Side-chain swaps in a minibinder against a P2 GpU family protein

The target is a bacterial P2 GpU family protein: MIGYLGDVVFETSADKVRTPENFQRQGDARFGTHEVAGQKPVLEFMGPGLDSVTMTISLRASLGVNPRGEIGRLRDMRDDGIYAPLILAGRPLGTFVIESINETWSQIDNHGHLLRATVDLTLREYVEE

The starting minibinder is: QNWTNEERFDRYEKAFAKVGIDVSRVIRIARVAGEYDKLTLEMLARIFGVPEKTYEKIKELFLQ

Nothing here is measured: all structures and outcomes are computed predictions.

1. Q: The starting design is the first reference. What do the binder swaps V32M, in helix 2, and E35S, in the following loop, do? A: Together they are predicted to be neutral, so the reference stays. Met32 keeps valine's contact with target Leu63 and adds Gly64, while Ser35 nearly loses glutamate's contact with target Ile2. Gain and loss may cancel.

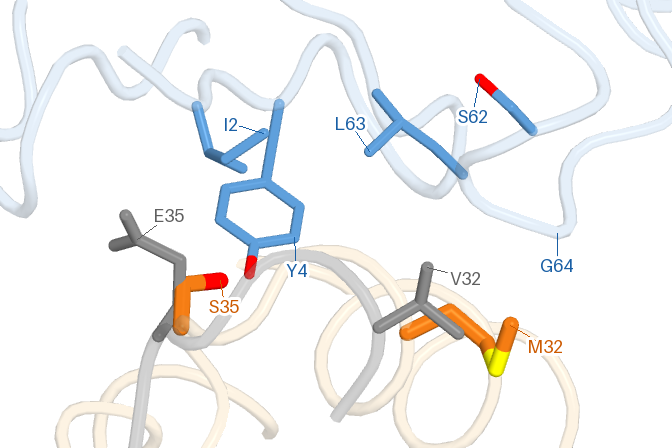
V32M and E35S near target Ile2, Leu63 and Gly64, with old side chains gray, new ones orange and target residues blue. In every panel, a dashed line is a polar contact in that particular model; some don't hold up in repeat predictions, and the text doesn't count them.

2. Q: How does V26A, in helix 2, fare? A: It scores below the reference. Binder Val26 rests against target Val9, and with alanine the complex cannot be placed reliably. The lost methyl groups probably supply useful nonpolar contact.

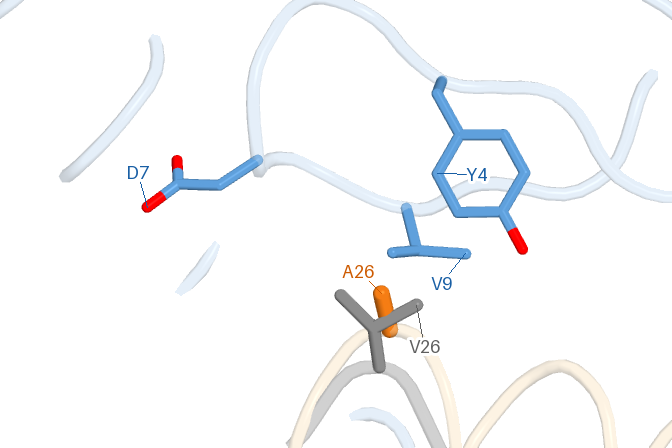
V26A beside target Tyr4, Asp7 and Val9.

3. Q: What about M43K with R46K, both in helix 3? A: The calculation disfavors the pair and settles on no clear arrangement. In the reference, Met43 meets target Ile87 and Gly90, and Arg46 meets target Pro92. A charge at 43 may suit this nonpolar patch poorly, though neither swap is tested alone.

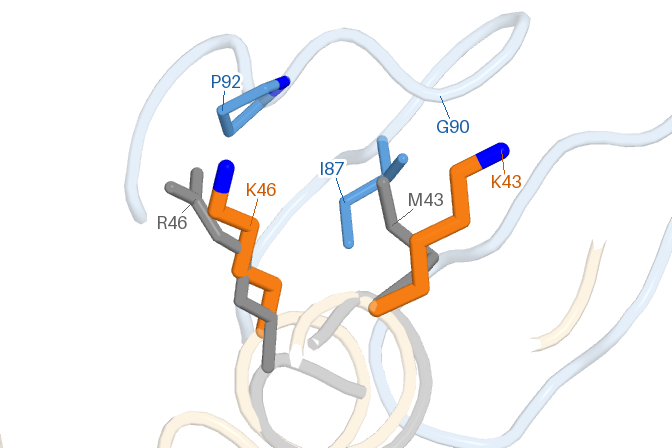
M43K and R46K near target Ile87, Gly90 and Pro92.

4. Q: What follows from A33W, in helix 2? A: Predicted affinity rises, and this variant becomes the reference. Alanine reaches only target Ile2, whereas Trp33 spans target Ile2, Glu11 and Leu63. Binder Val32 also gains target Gly64. The broad indole ring likely covers surface that a methyl group leaves open.

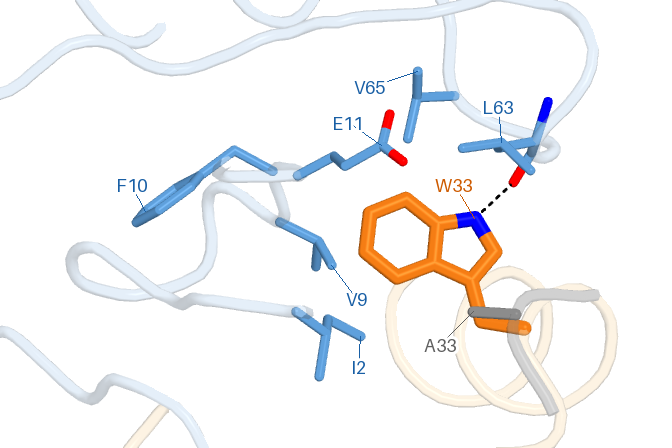
A33W with target Ile2, Glu11 and Leu63.

5. Q: How does W33N combine with I47Q, in helix 3? A: The pair is predicted to be strongly deleterious, leaving the binder's position uncertain. Polar amides replace both the Trp33 ring and Ile47, which lies against target Tyr4 and Asp7. Lost hydrophobic packing at either site could be responsible.

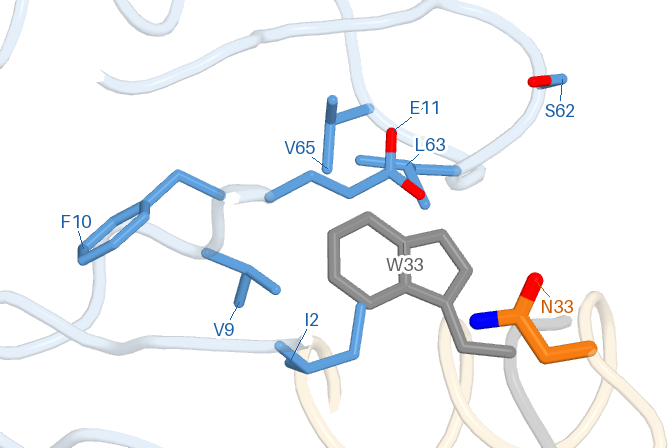
W33N with target Ile2, Glu11 and Leu63.

6. Q: What happens with R25D and V32G, both in helix 2? A: Predicted affinity falls sharply, and no dependable complex emerges. Binder Arg25 forms salt bridges with target Asp7 and Glu70 and hydrogen-bonds to the Asp7 backbone, so aspartate there would probably be repelled. Glycine also removes the side chain touching target Leu63 and Gly64, and may loosen the helix.

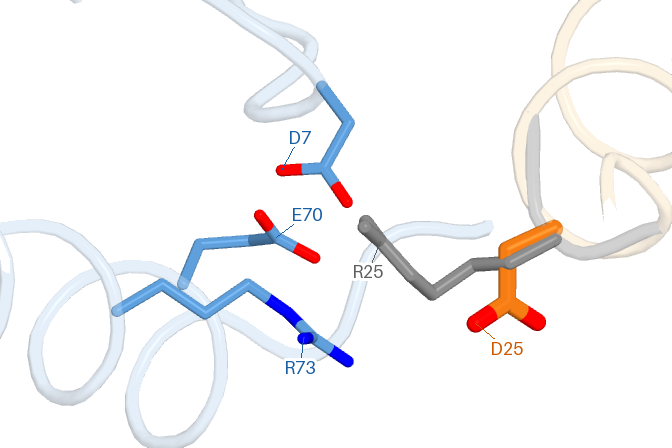
R25D, laid onto the earlier design's pose, near target Asp7, Glu70 and Arg73.

7. Q: What do K38G, in the loop, and R46I, in helix 3, do? A: They are predicted to be beneficial, and both enter the reference. Lys38 only grazes target Ala89, and Gly38 has no lasting contact. Position 46 shifts from target Pro92 to Pro85, whose nonpolar ring plausibly suits isoleucine, but either swap could account for the gain.

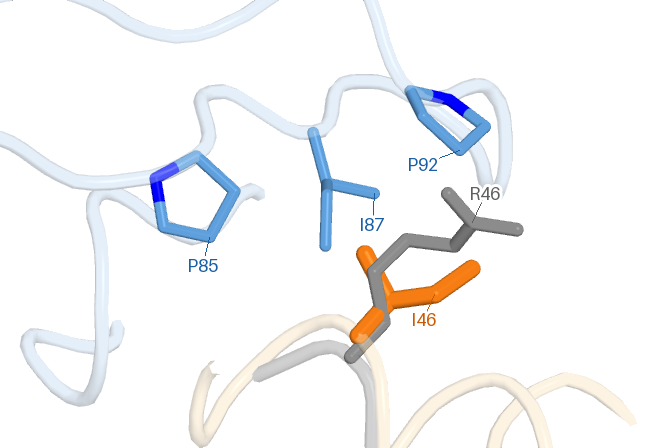
R46I beside target Pro85, Ile87 and Pro92.

8. Q: How does M43A fare alone? A: It scores far below the reference, with no trustworthy placement. Alanine is presumably too short to replace methionine against target Ile87 and Gly90. This single swap shows that binder position 43 matters in its own right.

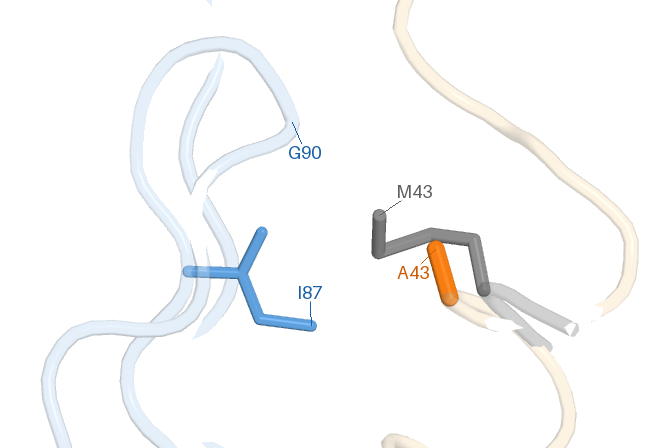
M43A near target Ile87 and Gly90.

9. Q: What comes of I29N, in helix 2, with E35D, in the loop? A: Predicted affinity rises greatly, and the pair joins the reference. Asn29 keeps isoleucine's contacts with target Val9 and Val65 and adds a hydrogen bond to Glu70. Asp35 stays against target Ile2 and now touches and hydrogen-bonds to Tyr4. Binder Val26 moves from target Val9 to Tyr4, binder Ala30 and Arg28 gain target Tyr4 and Gly64 respectively, and binder Val32 leaves target Leu63 and Gly64. The new hydrogen bonds and closer fit around Tyr4 may explain the gain, though each swap's share is unknown.

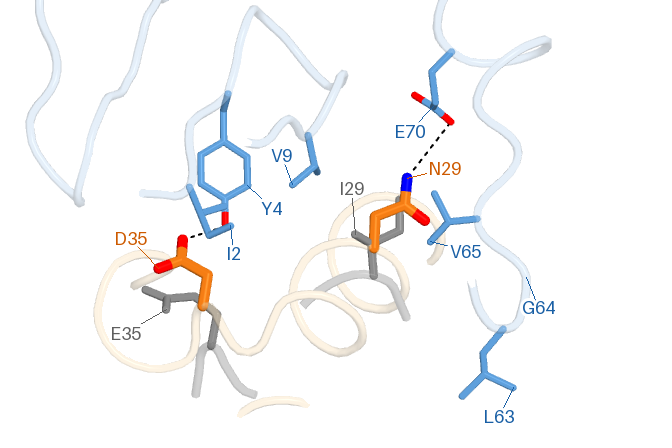
I29N and E35D among target Ile2, Tyr4, Val9, Val65 and Glu70.

10. Q: What is the effect of R25N with M43T? A: The calculation strongly disfavors them. Asn25 loses arginine's salt bridges and only brushes target Asp7 and Arg73. Thr43 keeps target Ile87 but trades Pro92, which methionine now touches, for Gly90. Binder Arg28, Asn29 and Ala30 also lose contacts. Lost charge pairing and shorter reach may both contribute.

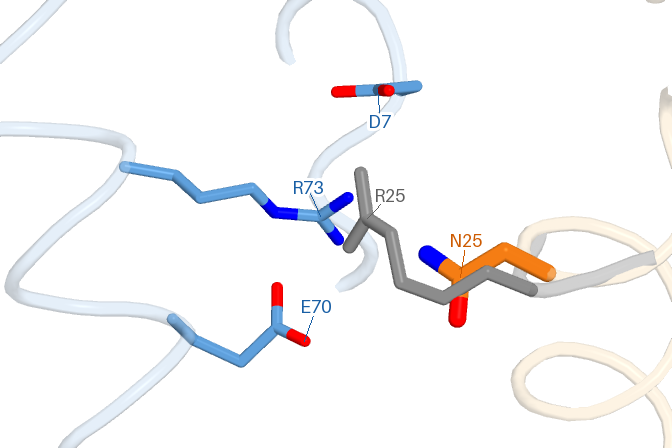
R25N near target Asp7, Glu70 and Arg73.

11. Q: Where does A30L, in helix 2, rank? A: It scores far below the reference, and its binding geometry is unresolved. Binder Ala30 sits against target Tyr4, probably in a space too tight for leucine.

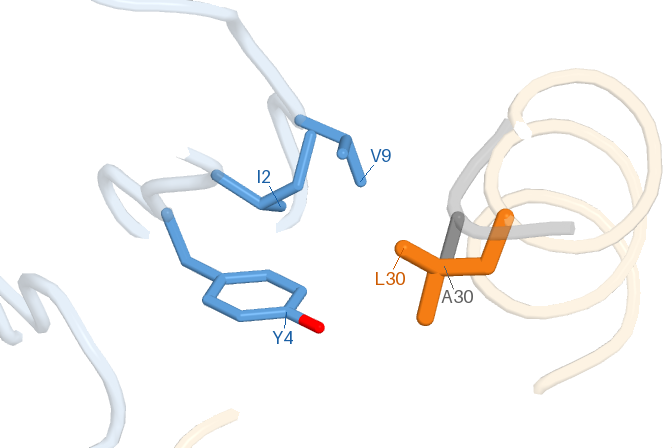
A30L beside target Ile2, Tyr4 and Val9.

12. Q: What about M43G with F48Y, both in helix 3? A: They are predicted to be deleterious. Gly43 loses target Pro92 and scarcely reaches Ile87, while either ring at 48 only skims target Asp7. Binder Arg28 and Ala30 lose their contacts too. Removing methionine is the likelier cause, but the contacts do not explain why the drop is milder than with M43A.

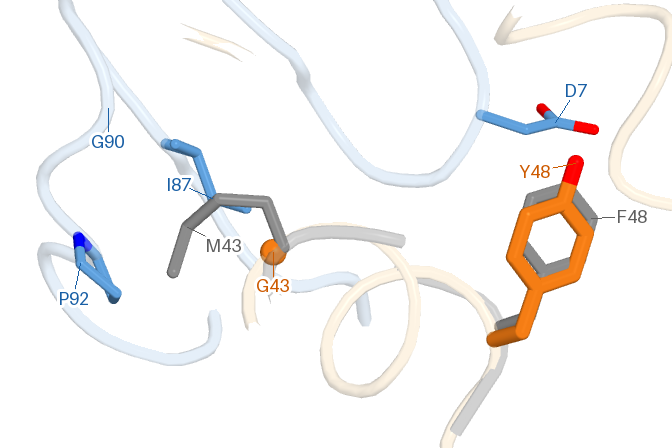
M43G and F48Y with target Asp7, Ile87 and Pro92.

13. Q: How do W33A and M43V fare together? A: Predicted affinity falls steeply. In this reference Trp33 covers target Ile2, Glu11, Arg60, Ser62 and Val65, of which alanine retains only Ile2. Val43 keeps target Ile87 and exchanges Pro92 for Gly90. Losing the ring probably costs much, although valine may add to the damage.

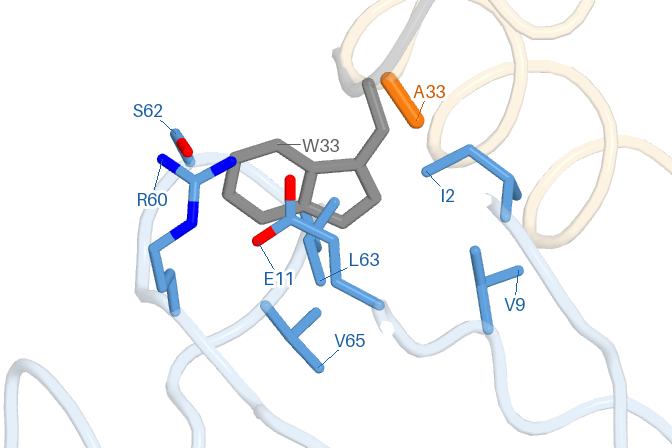
W33A with target Ile2, Glu11, Arg60, Ser62 and Val65.

14. Q: And if W33A comes with V32K instead? A: This pair also scores far below the reference. Ala33 again touches only target Ile2, and position 32 moves from target Val65 to Ser62. Binder Asn29 loses target Val65 as well, gaining Leu63. The shared swap points to the missing tryptophan as a major cause.

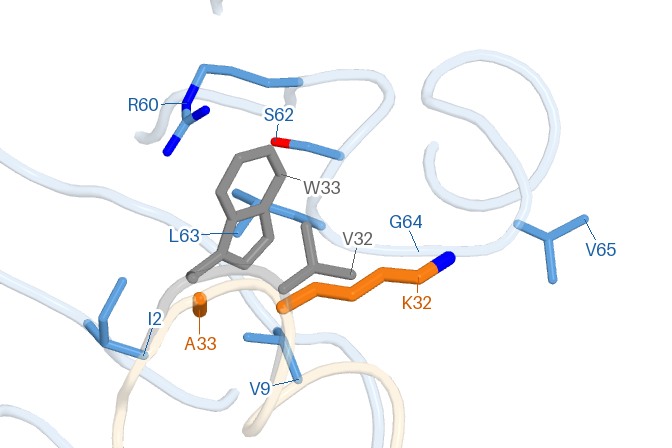
W33A and V32K near target Ile2, Arg60, Ser62 and Val65.

15. Q: What does R28Y, in helix 2, change? A: It is predicted to be neutral, and the reference keeps Arg28. Arginine touches target Gly64, whereas tyrosine lies against target Leu63 and hydrogen-bonds to its backbone. Binder Val32 also gains target Leu63. One way of meeting this target loop seems about as good as the other.

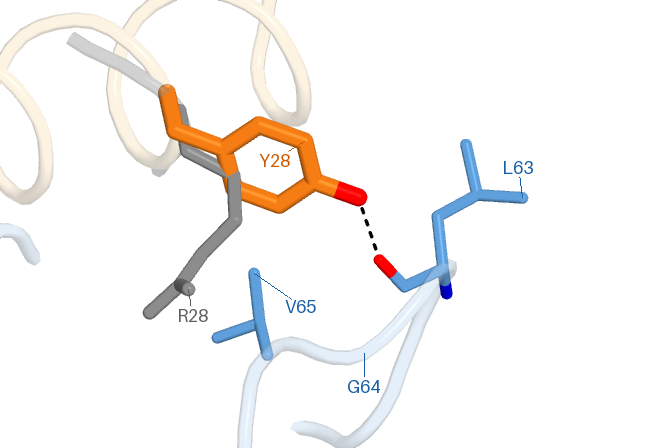
R28Y beside target Leu63, Gly64 and Val65.

16. Q: How does W33I fare alone? A: It is predicted to be strongly deleterious. Ile33 keeps target Ile2 and adds Val9, but gives up Glu11, Arg60, Ser62 and Val65. Hydrophobic character alone appears insufficient without the ring's breadth.

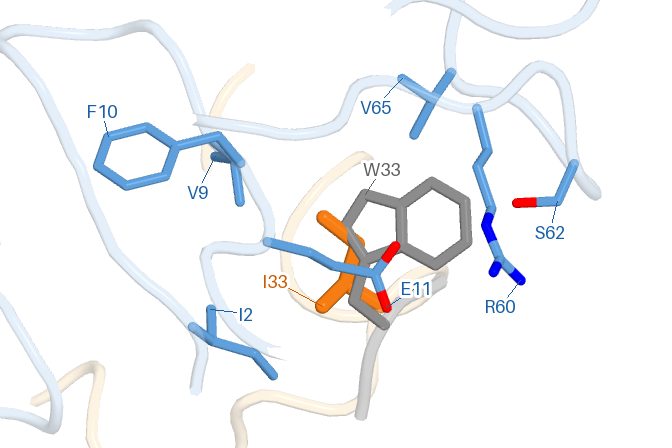
W33I among target Ile2, Val9, Glu11, Arg60, Ser62 and Val65.

17. Q: What results from I47P with F48I? A: The calculation heavily disfavors them and finds no convincing fit. Binder Ile47 contacts target Tyr4, Asp7 and Ile87, while Phe48 hardly meets the target. Proline could disrupt that packing and bend helix 3, though the swap at 48 might also disturb the binder's fold.

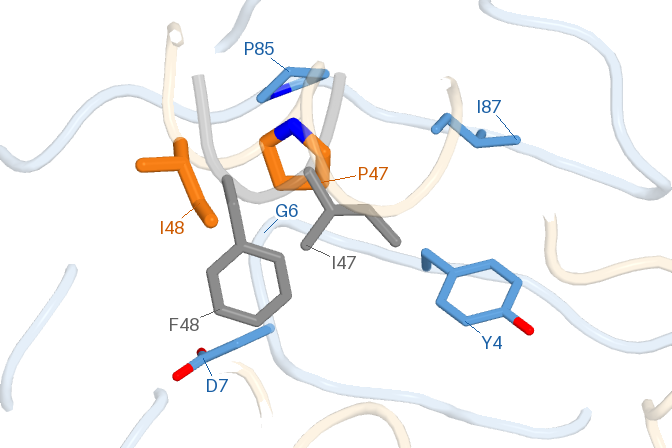
I47P and F48I near target Tyr4, Asp7 and Ile87.

18. Q: What happens when V32K is paired with M43V? A: Predicted affinity falls. Lys32 keeps target Val65 and hydrogen-bonds to the Gly64 backbone, while Val43 again trades target Pro92 for Gly90. Binder Trp33 gains contacts, but Arg28, Asn29 and Ala30 lose some. The drop is smaller than when either swap accompanies W33A, consistent with a major role for tryptophan.

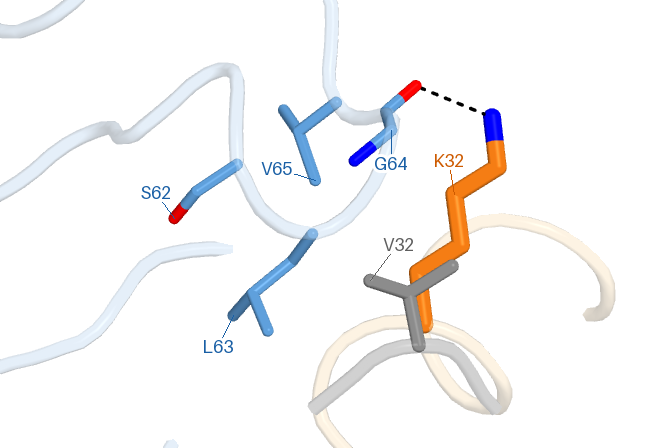
V32K beside target Ser62, Leu63, Gly64 and Val65.

19. Q: How does N29F compare with the reference? A: It scores far below. Phe29 touches target Val9, Val65 and Glu70 but cannot form asparagine's hydrogen bond, and binder Ala30 loses target Tyr4. As with the earlier isoleucine, a nonpolar group seems a poorer neighbor for the target's carboxylate than a small amide.

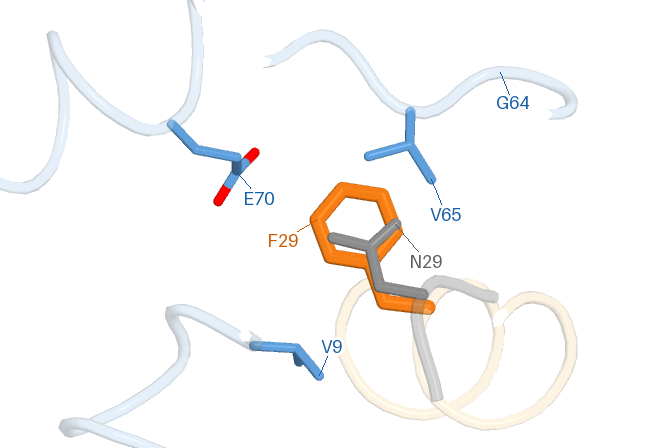
N29F with target Val9, Val65 and Glu70.

The best design overall is the reference from step 9, carrying I29N, A33W, E35D, K38G and R46I. It scores far above the start, and its interface is predicted with confidence: QNWTNEERFDRYEKAFAKVGIDVSRVIRNARVWGDYDGLTLEMLAIIFGVPEKTYEKIKELFLQ

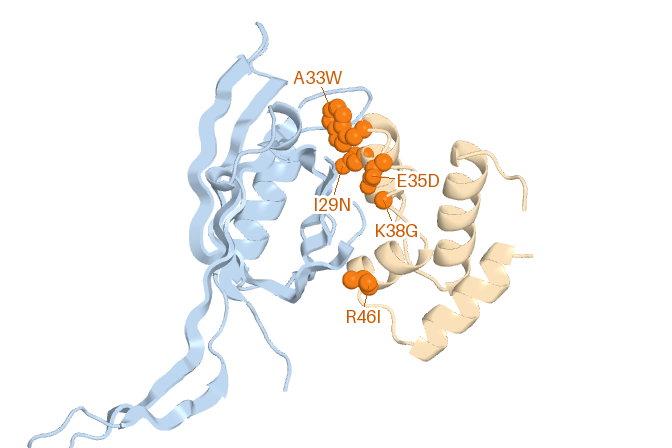
The final complex, with the target pale blue, the binder pale orange and side chains that differ from the start as orange spheres.

The predictions favor a binder that covers the target's nonpolar strand residues and pairs with the polar groups beside them. On helix 2, that means a broad aromatic Trp33 over target Ile2 and Val65, a long, positive Arg25 for target Asp7 and Glu70, and a compact hydrogen-bond donor, Asn29, for the same Glu70. Target Tyr4 is best surrounded by binder Val26, a small Ala30, Leu39, Ile47 and a hydrogen-bonding Asp35. On helix 3, the long, flexible Met43 and branched Ile46 and Ile47 cover target Pro85, Ile87 and Pro92. Support for Asp35, Gly38, Ile46, Arg25 and Ile47 comes only from paired swaps.

The predictions disfavor shrinking binder positions 26, 33 or 43 and placing bulky nonpolar groups at 29 or 30. Paired swaps also argue against removing the positive charge at 25 or putting glutamine or proline at 47. Positions 28 and 32 tolerate some change, but their added contacts with the target loop bring no predicted gain in these variants.